The site on this Mesorhizobium DUF982 domain-containing protein posed a mixed chemical problem. Its N-terminal loop offered hydrophobic side chains along an exposed backbone, while the neighboring strand and helix carried both positive and negative charges. The binder, a nanobody, had to cover the greasy groups while satisfying the polar ones.

Target sequence: MSELILPTPMRIKPHGSDTIRDVATLRDASEILIDWPQAKRGPFYQAAREKIEAALETQTGAAEAQEAFAALCSHAGVLVR

Starting nanobody: DVQLVESGGGLVQPGGSLRLSCAASGFTLGNRPSGWFRQAPGKEREFIGSISNNGDTTFYAVSEKGRFTISRDNSKNTLYLQMNSLRPEDTAVYYCAAVDKPRGRPSRAYWGQGTLVTVSS

The two are predicted to dock like this:
């Protein structure tokens, strides 16, 4: 599976973590979602998961998937400047 | 030990062309995603484009509209950016980046120090 650097690599501070993580590829974003708290898996989480999974499978739509992931992270308050 | 070093920047006239190189040491660019970014004074870093880990896919920012081409020569462990039809607004420090993805560990992004491109009469 090919992997690309995303247009806007992000840094996030996951829930309950003191550690900041780089999110530079869709696989990075997928790994963050795997550990996403079950209690916080609302519509933003579902949209991000669906778009990331589709983009990883089809090798298309990386920008849209990144937008959905960024929206999730912004909504959850985990984005680091 | 990992190092990315950009070169090829300089002063060029509007309408000109320039080819930037990014030489990697301490790790192999092949099988790793890599790409180019730039930052103009007073602006946020801007994505130019990327090439996939296996090299079969390239993705460019819409704003570049075919003026810029990314390529990679794995035998020289070097990433390239060909820039054509340069304009004053292309003036920026240009950075290459690559991502190391060890199994079972978080990815690590590496950045070069940058090379200055000035487009001016």

All structures and binding effects described here came from computation, not experiment. Residues are numbered sequentially along each chain, not by an antibody scheme.

At the start, binder residues F37, S50 and V99 gathered around target I5, and binder F47 and F59 lay against target P7. In CDR2, N53 hydrogen-bonded to the backbone of target E3, while K101 and S107 in CDR3 engaged target D28. Each mutation was made on the best design so far, called the template, and judged against it.

## Design 1: D56M

The complex bearing D56M was likely no different in strength from that of the template. In CDR2, the aspartate had only grazed target S2, and methionine found no lasting partner. The starting design remained the template.

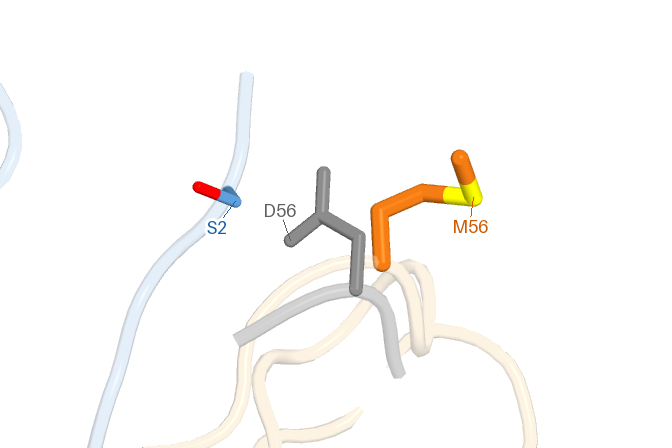
D56M near target S2, with the old side chain in gray, the new one in orange and target residues in blue. Throughout, dashed lines are the polar contacts of just the one model drawn; some don't hold up in repeat predictions, and the text doesn't count them.

## Design 2: T57S

T57S probably left the binder holding the target just as tightly. Threonine and serine both skimmed target S2 and L4 from CDR2, suggesting that the deleted methyl group had contributed little. The mutation was not kept.

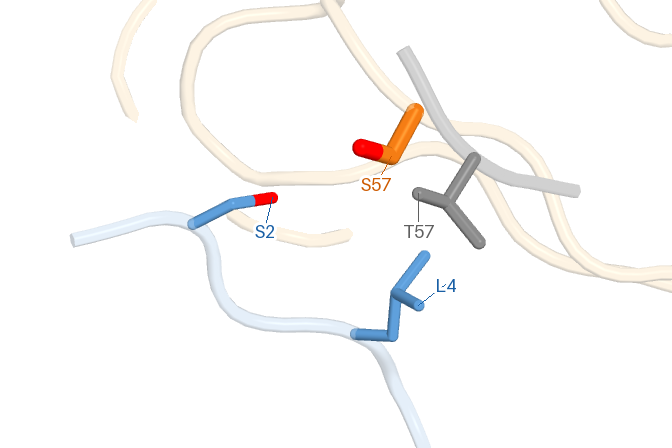
T57S beside target S2 and L4.

## Design 3: G35T

The predicted consequence of G35T was weakened binding. This CDR1 glycine had sat just within reach of target I5, and with threonine the binder could not be placed reliably. A side chain branched at its first carbon may have been too bulky here, so glycine stayed.

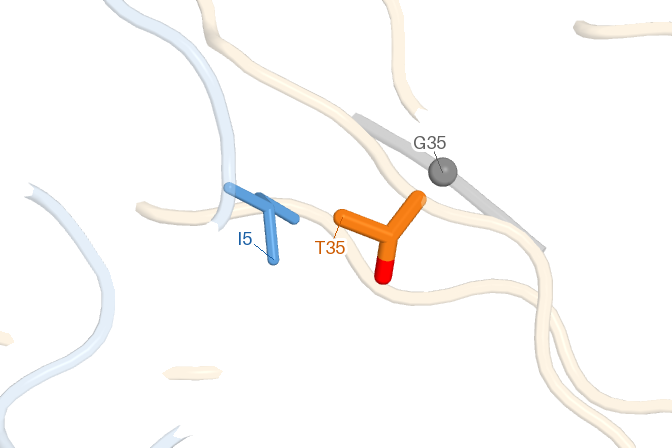
G35T laid onto the template's pose, with target I5.

## Design 4: D56Q

For the D56Q variant, binding probably persisted unchanged. Like methionine, glutamine gave up the faint contact with target S2 and formed no stable replacement. The negative charge at this position appeared dispensable, but removing it earned no place in the template.

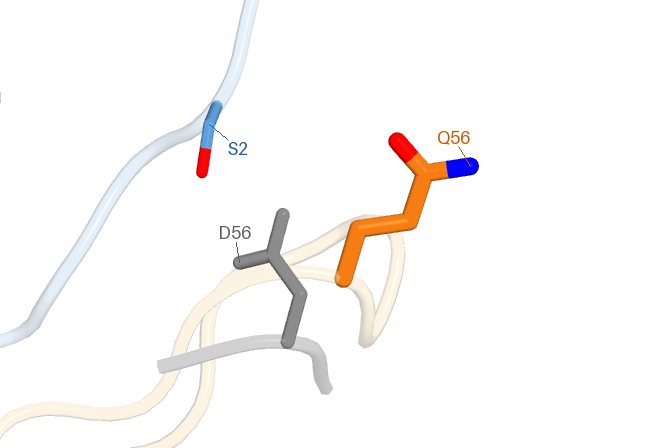
D56Q with target S2.

## Design 5: A97M

A97M was predicted to be neutral for binding. At the base of CDR3, alanine had scarcely reached target I5, whereas methionine rested against both I5 and P9. The contacts did not explain why this added hydrophobic packing brought no gain, and alanine was retained.

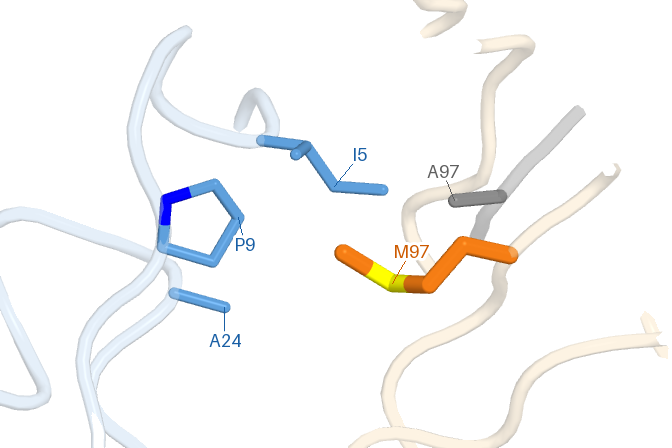
A97M among target I5, P9 and A24.

## Design 6: S107D

The complex bearing S107D was likely looser than that of the template. The CDR3 serine had hydrogen-bonded to target D28, and the variant had no dependable binding geometry. Aspartate ordinarily cannot donate a side-chain hydrogen bond, and its charge would plausibly repel D28. It was discarded.

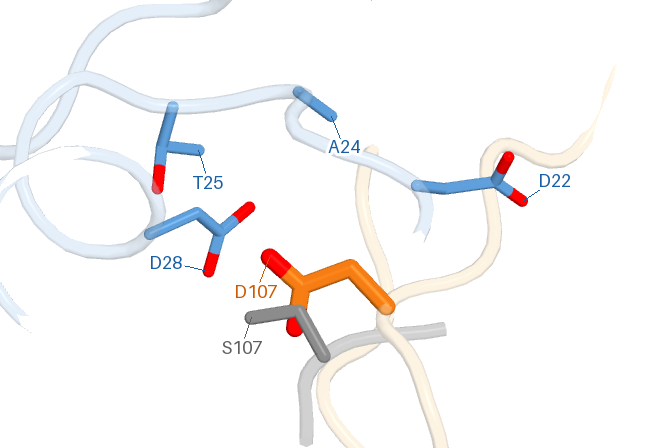
S107D with target D22, A24, T25 and D28.

## Design 7: S34F

S34F probably left the binder holding the target less tightly. The CDR1 serine had made only glancing contact with target I5, and the variant's position on the target was uncertain. The large ring may have disturbed the binder's local structure, though no contact established this. Serine stayed.

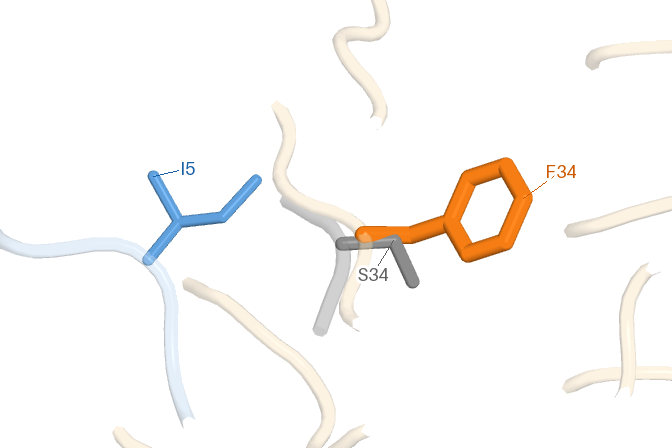
S34F near target I5.

## Design 8: S50Y

The computed consequence of S50Y was weaker binding. In CDR2, serine had both nestled against target I5 and hydrogen-bonded to its backbone. With tyrosine, no trustworthy arrangement emerged. Tyrosine also has a hydroxyl, but carries it beyond a ring, presumably too far out to serve the same bond. The template was unchanged.

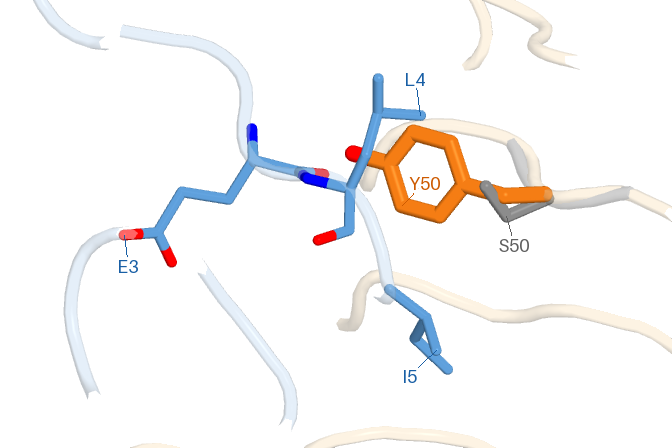
S50Y laid onto the template's pose, with target E3, L4 and I5.

## Design 9: S50I

For the S50I variant, binding probably deteriorated. Isoleucine might seem a natural partner for target I5, but it is larger than serine and cannot reproduce the side-chain hydrogen bond to that residue's backbone. Either difference could have mattered, as the complex was not modelled with confidence. The mutation was dropped.

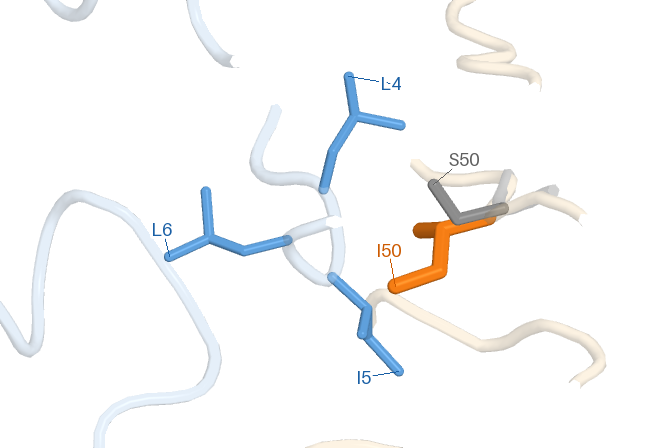
S50I superimposed on the template's pose, with target L4, I5 and L6.

## Design 10: G35A

G35A was predicted to be beneficial for binding. Where glycine had hardly reached target I5, alanine's methyl group settled against it. Binder P33 also gained contact with I5, and binder F47 with target L6.

Read alongside G35T, this suggested a small gap with room for a methyl group but not for a branched side chain. The G35A design became the template.

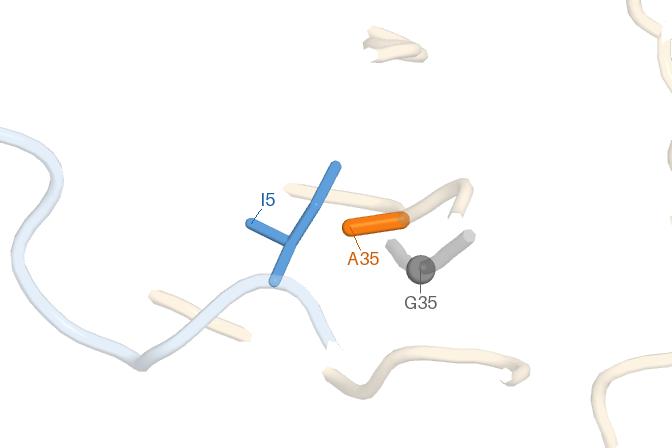
G35A beside target I5.

## Design 11: S107L

The complex bearing S107L was likely far looser than that of the template. Leucine removed the hydroxyl that had bonded to target D28, and the binder no longer adopted a credible position. Because leucine is uncharged, repulsion alone could not account for both substitutions here; loss of a small hydrogen-bond donor could. Serine was retained.

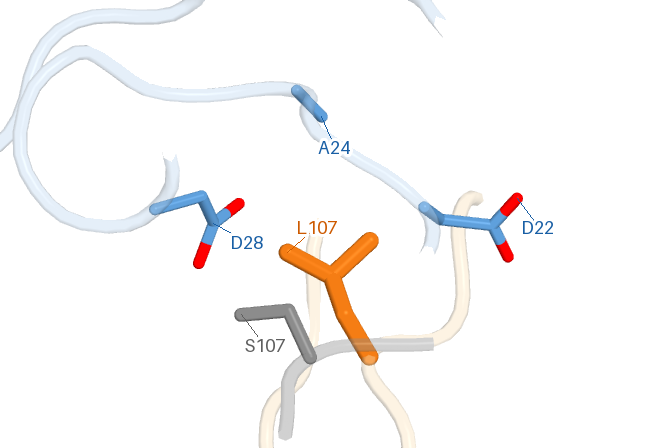
S107L with target D22, A24 and D28.

## Design 12: P106Y

P106Y probably left the binder holding the target more tightly. The CDR3 proline had leaned on target R21, and tyrosine extended across both R21 and T19. An aromatic ring offers a broad face to arginine's long side chain, which may explain the gain.

The improvement came even though binder S52 lost contact with target S2 and binder K101 lost its salt bridge to target D28. The template now carried G35A/P106Y.

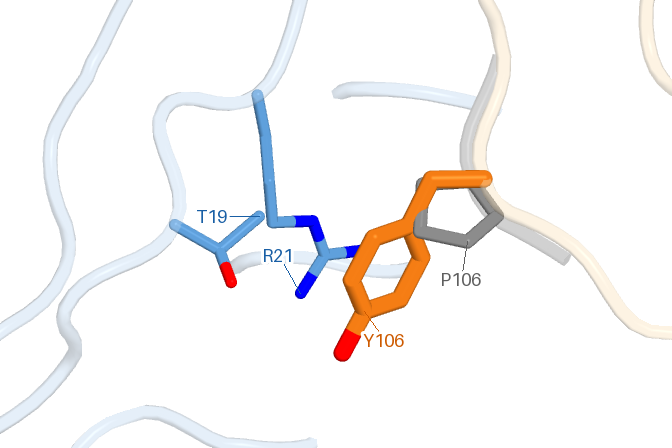
P106Y with target T19 and R21.

## Design 13: S50F

The predicted consequence of S50F was greatly weakened binding. Serine's close fit and hydrogen bond to the backbone of target I5 gave way to a complex with no well-defined arrangement. As with tyrosine, a ring seemed too large for the space, and this one offered no polar group. It was not carried forward.

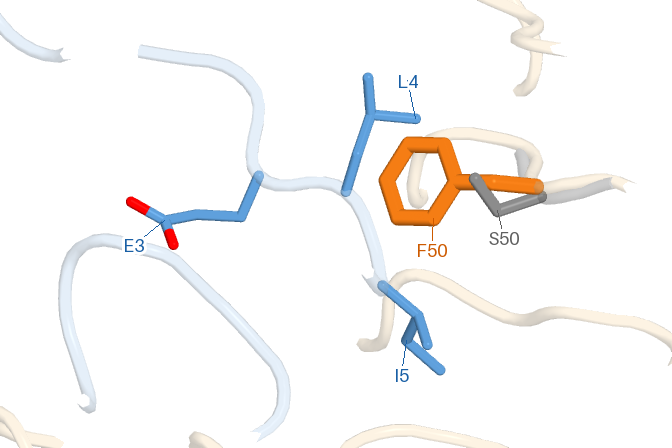
S50F laid onto the template's pose, with target E3, L4 and I5.

## Design 14: N54H

For the N54H variant, binding probably remained as it was. Histidine in CDR2 made fuller contact with target S2 than asparagine had, and binder D56 gained a hydrogen bond to the same residue. Chain ends are often mobile, so contacts this near the target's N-terminus may have been worth little. Asparagine stayed.

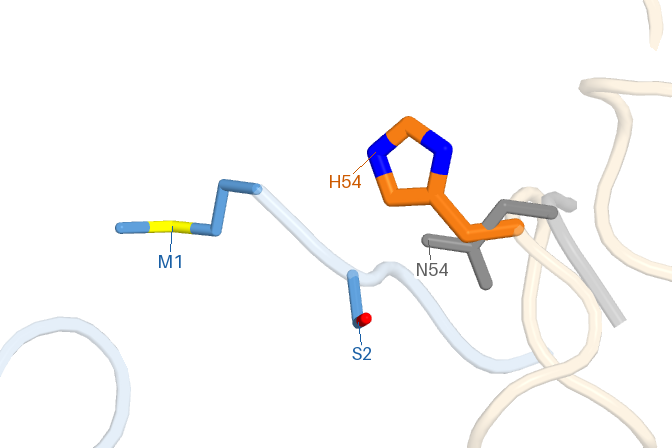
N54H near target M1 and S2.

## Design 15: A109Y

Applied to this binder, A109Y was predicted to benefit binding. The CDR3 alanine had touched target D22 and hydrogen-bonded to it through its own backbone. Tyrosine lost that bond but stayed against D22 and also reached target P9 and A24, plausibly covering nonpolar surface that alanine had left open.

Elsewhere, binder V99 gained contact with target A24, and binder K101 recovered its salt bridge to target D28 while approaching the like-charged target R21. Binder P33 and F47 lost their respective contacts with target E3 and L6. The template became G35A/P106Y/A109Y.

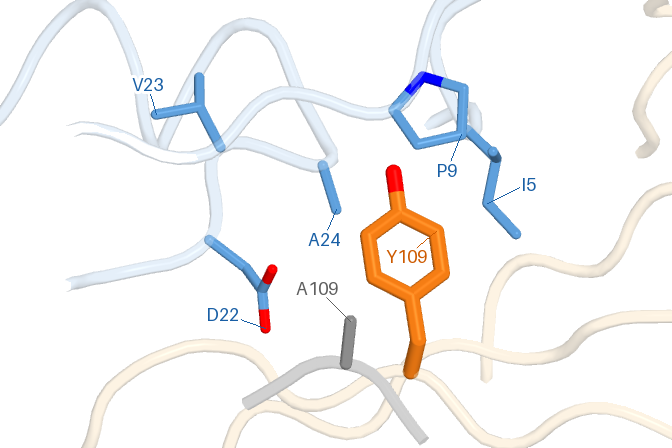
A109Y among target I5, P9, D22, V23 and A24.

## Design 16: S107D

With S107D on this template, the complex was likely far looser. Once again, replacing the serine that bonded to target D28 left the binder without a reliable placement. The mutations acquired since the earlier attempt apparently could not offset exchanging a donor for a negative charge, and serine was kept.

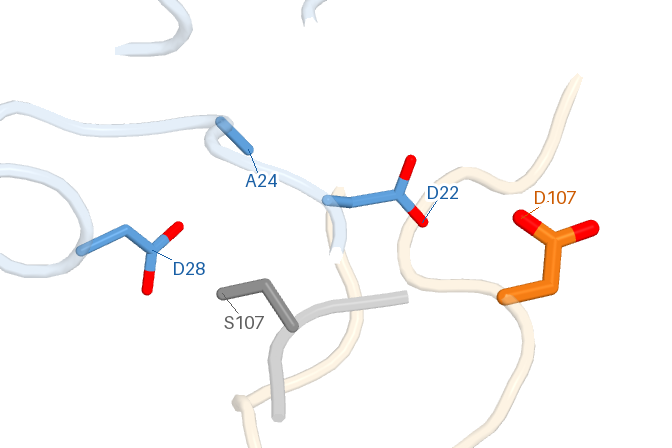
S107D superimposed on the template's pose, with target D22, A24 and D28.

## Design 17: D56H

D56H probably left the binder's hold on the target just as tight. In this template, aspartate had hydrogen-bonded to target S2. Histidine made no persistent contact, although binder N53 came to rest against S2. Either the bond mattered little or the new contact compensated for it. The mutation was not adopted.

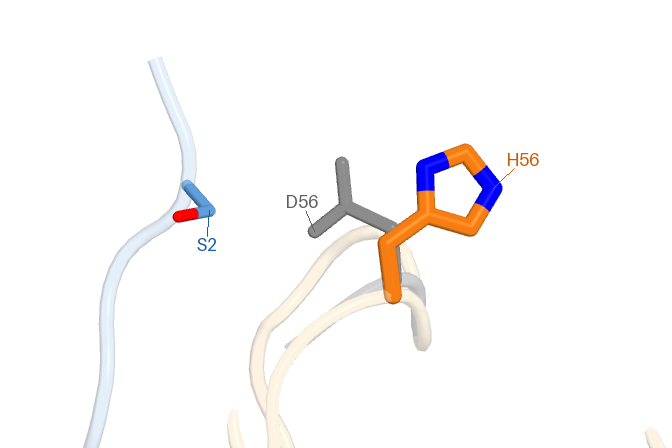
D56H near target S2.

## Design 18: S50T

The expected consequence of S50T was preserved binding. Threonine kept both the packing against target I5 and the hydrogen bond to its backbone. It also reached target L4, while binder F59 lost contact with target L4 and P7.

Threonine was the only tolerated replacement here, which supported a need for a compact side chain with a hydroxyl. With no net gain, the template kept serine.

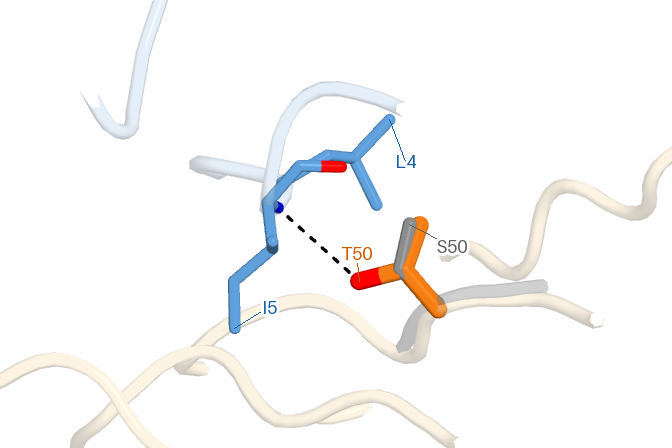
S50T beside target L4 and I5.

## What this target wants from a binder

The best design was G35A/P106Y/A109Y. It was predicted to bind far better than the starting nanobody, although confidence in its modelled interface was only moderate.

Final sequence: DVQLVESGGGLVQPGGSLRLSCAASGFTLGNRPSAWFRQAPGKEREFIGSISNNGDTTFYAVSEKGRFTISRDNSKNTLYLQMNSLRPEDTAVYYCAAVDKPRGRYSRYYWGQGTLVTVSS

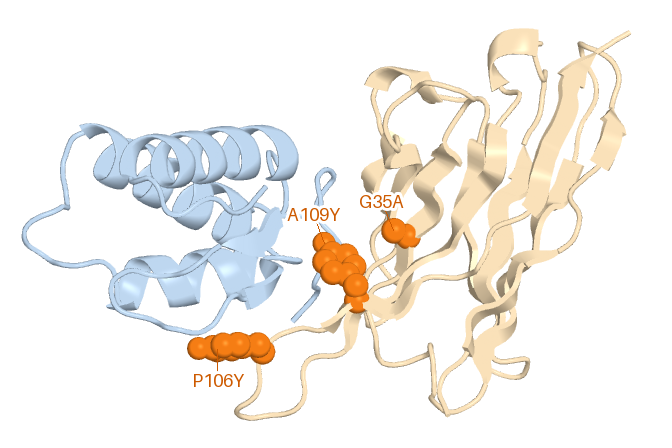
The whole final complex, with the target in pale blue, the binder in pale orange and the G35A/P106Y/A109Y side chains as orange spheres.

The predictions favored a close fit around the target's N-terminal loop. Binder P33, A35, F37, S50 and V99 enclosed target I5, binder F47 and F59 covered target P7, and binder N53 paired with the backbone of target E3. Within this group, position 35 did best with alanine, and position 50 with serine or threonine, whose hydroxyl could reach the target backbone.

In CDR3, the predictions favored tyrosine at 106, against target R21, and at 109, across target P9, D22 and A24. Between them, they favored keeping serine at 107 as a small donor to target D28. Binder K101 formed salt bridges with target D28 and E31 in the final model, though its contribution was never tested by mutation.

The models argued against threonine at binder position 35, phenylalanine at 34, isoleucine or aromatic rings at 50, and aspartate or leucine at 107. The changes tried at 54, 56, 57 and 97 made no clear difference, even when they added contacts. Overall, predicted binding was best with small residues at 35 and 50 beside target I5, intact hydrogen bonds from 50 and 107, and broad aromatic side chains at 106 and 109.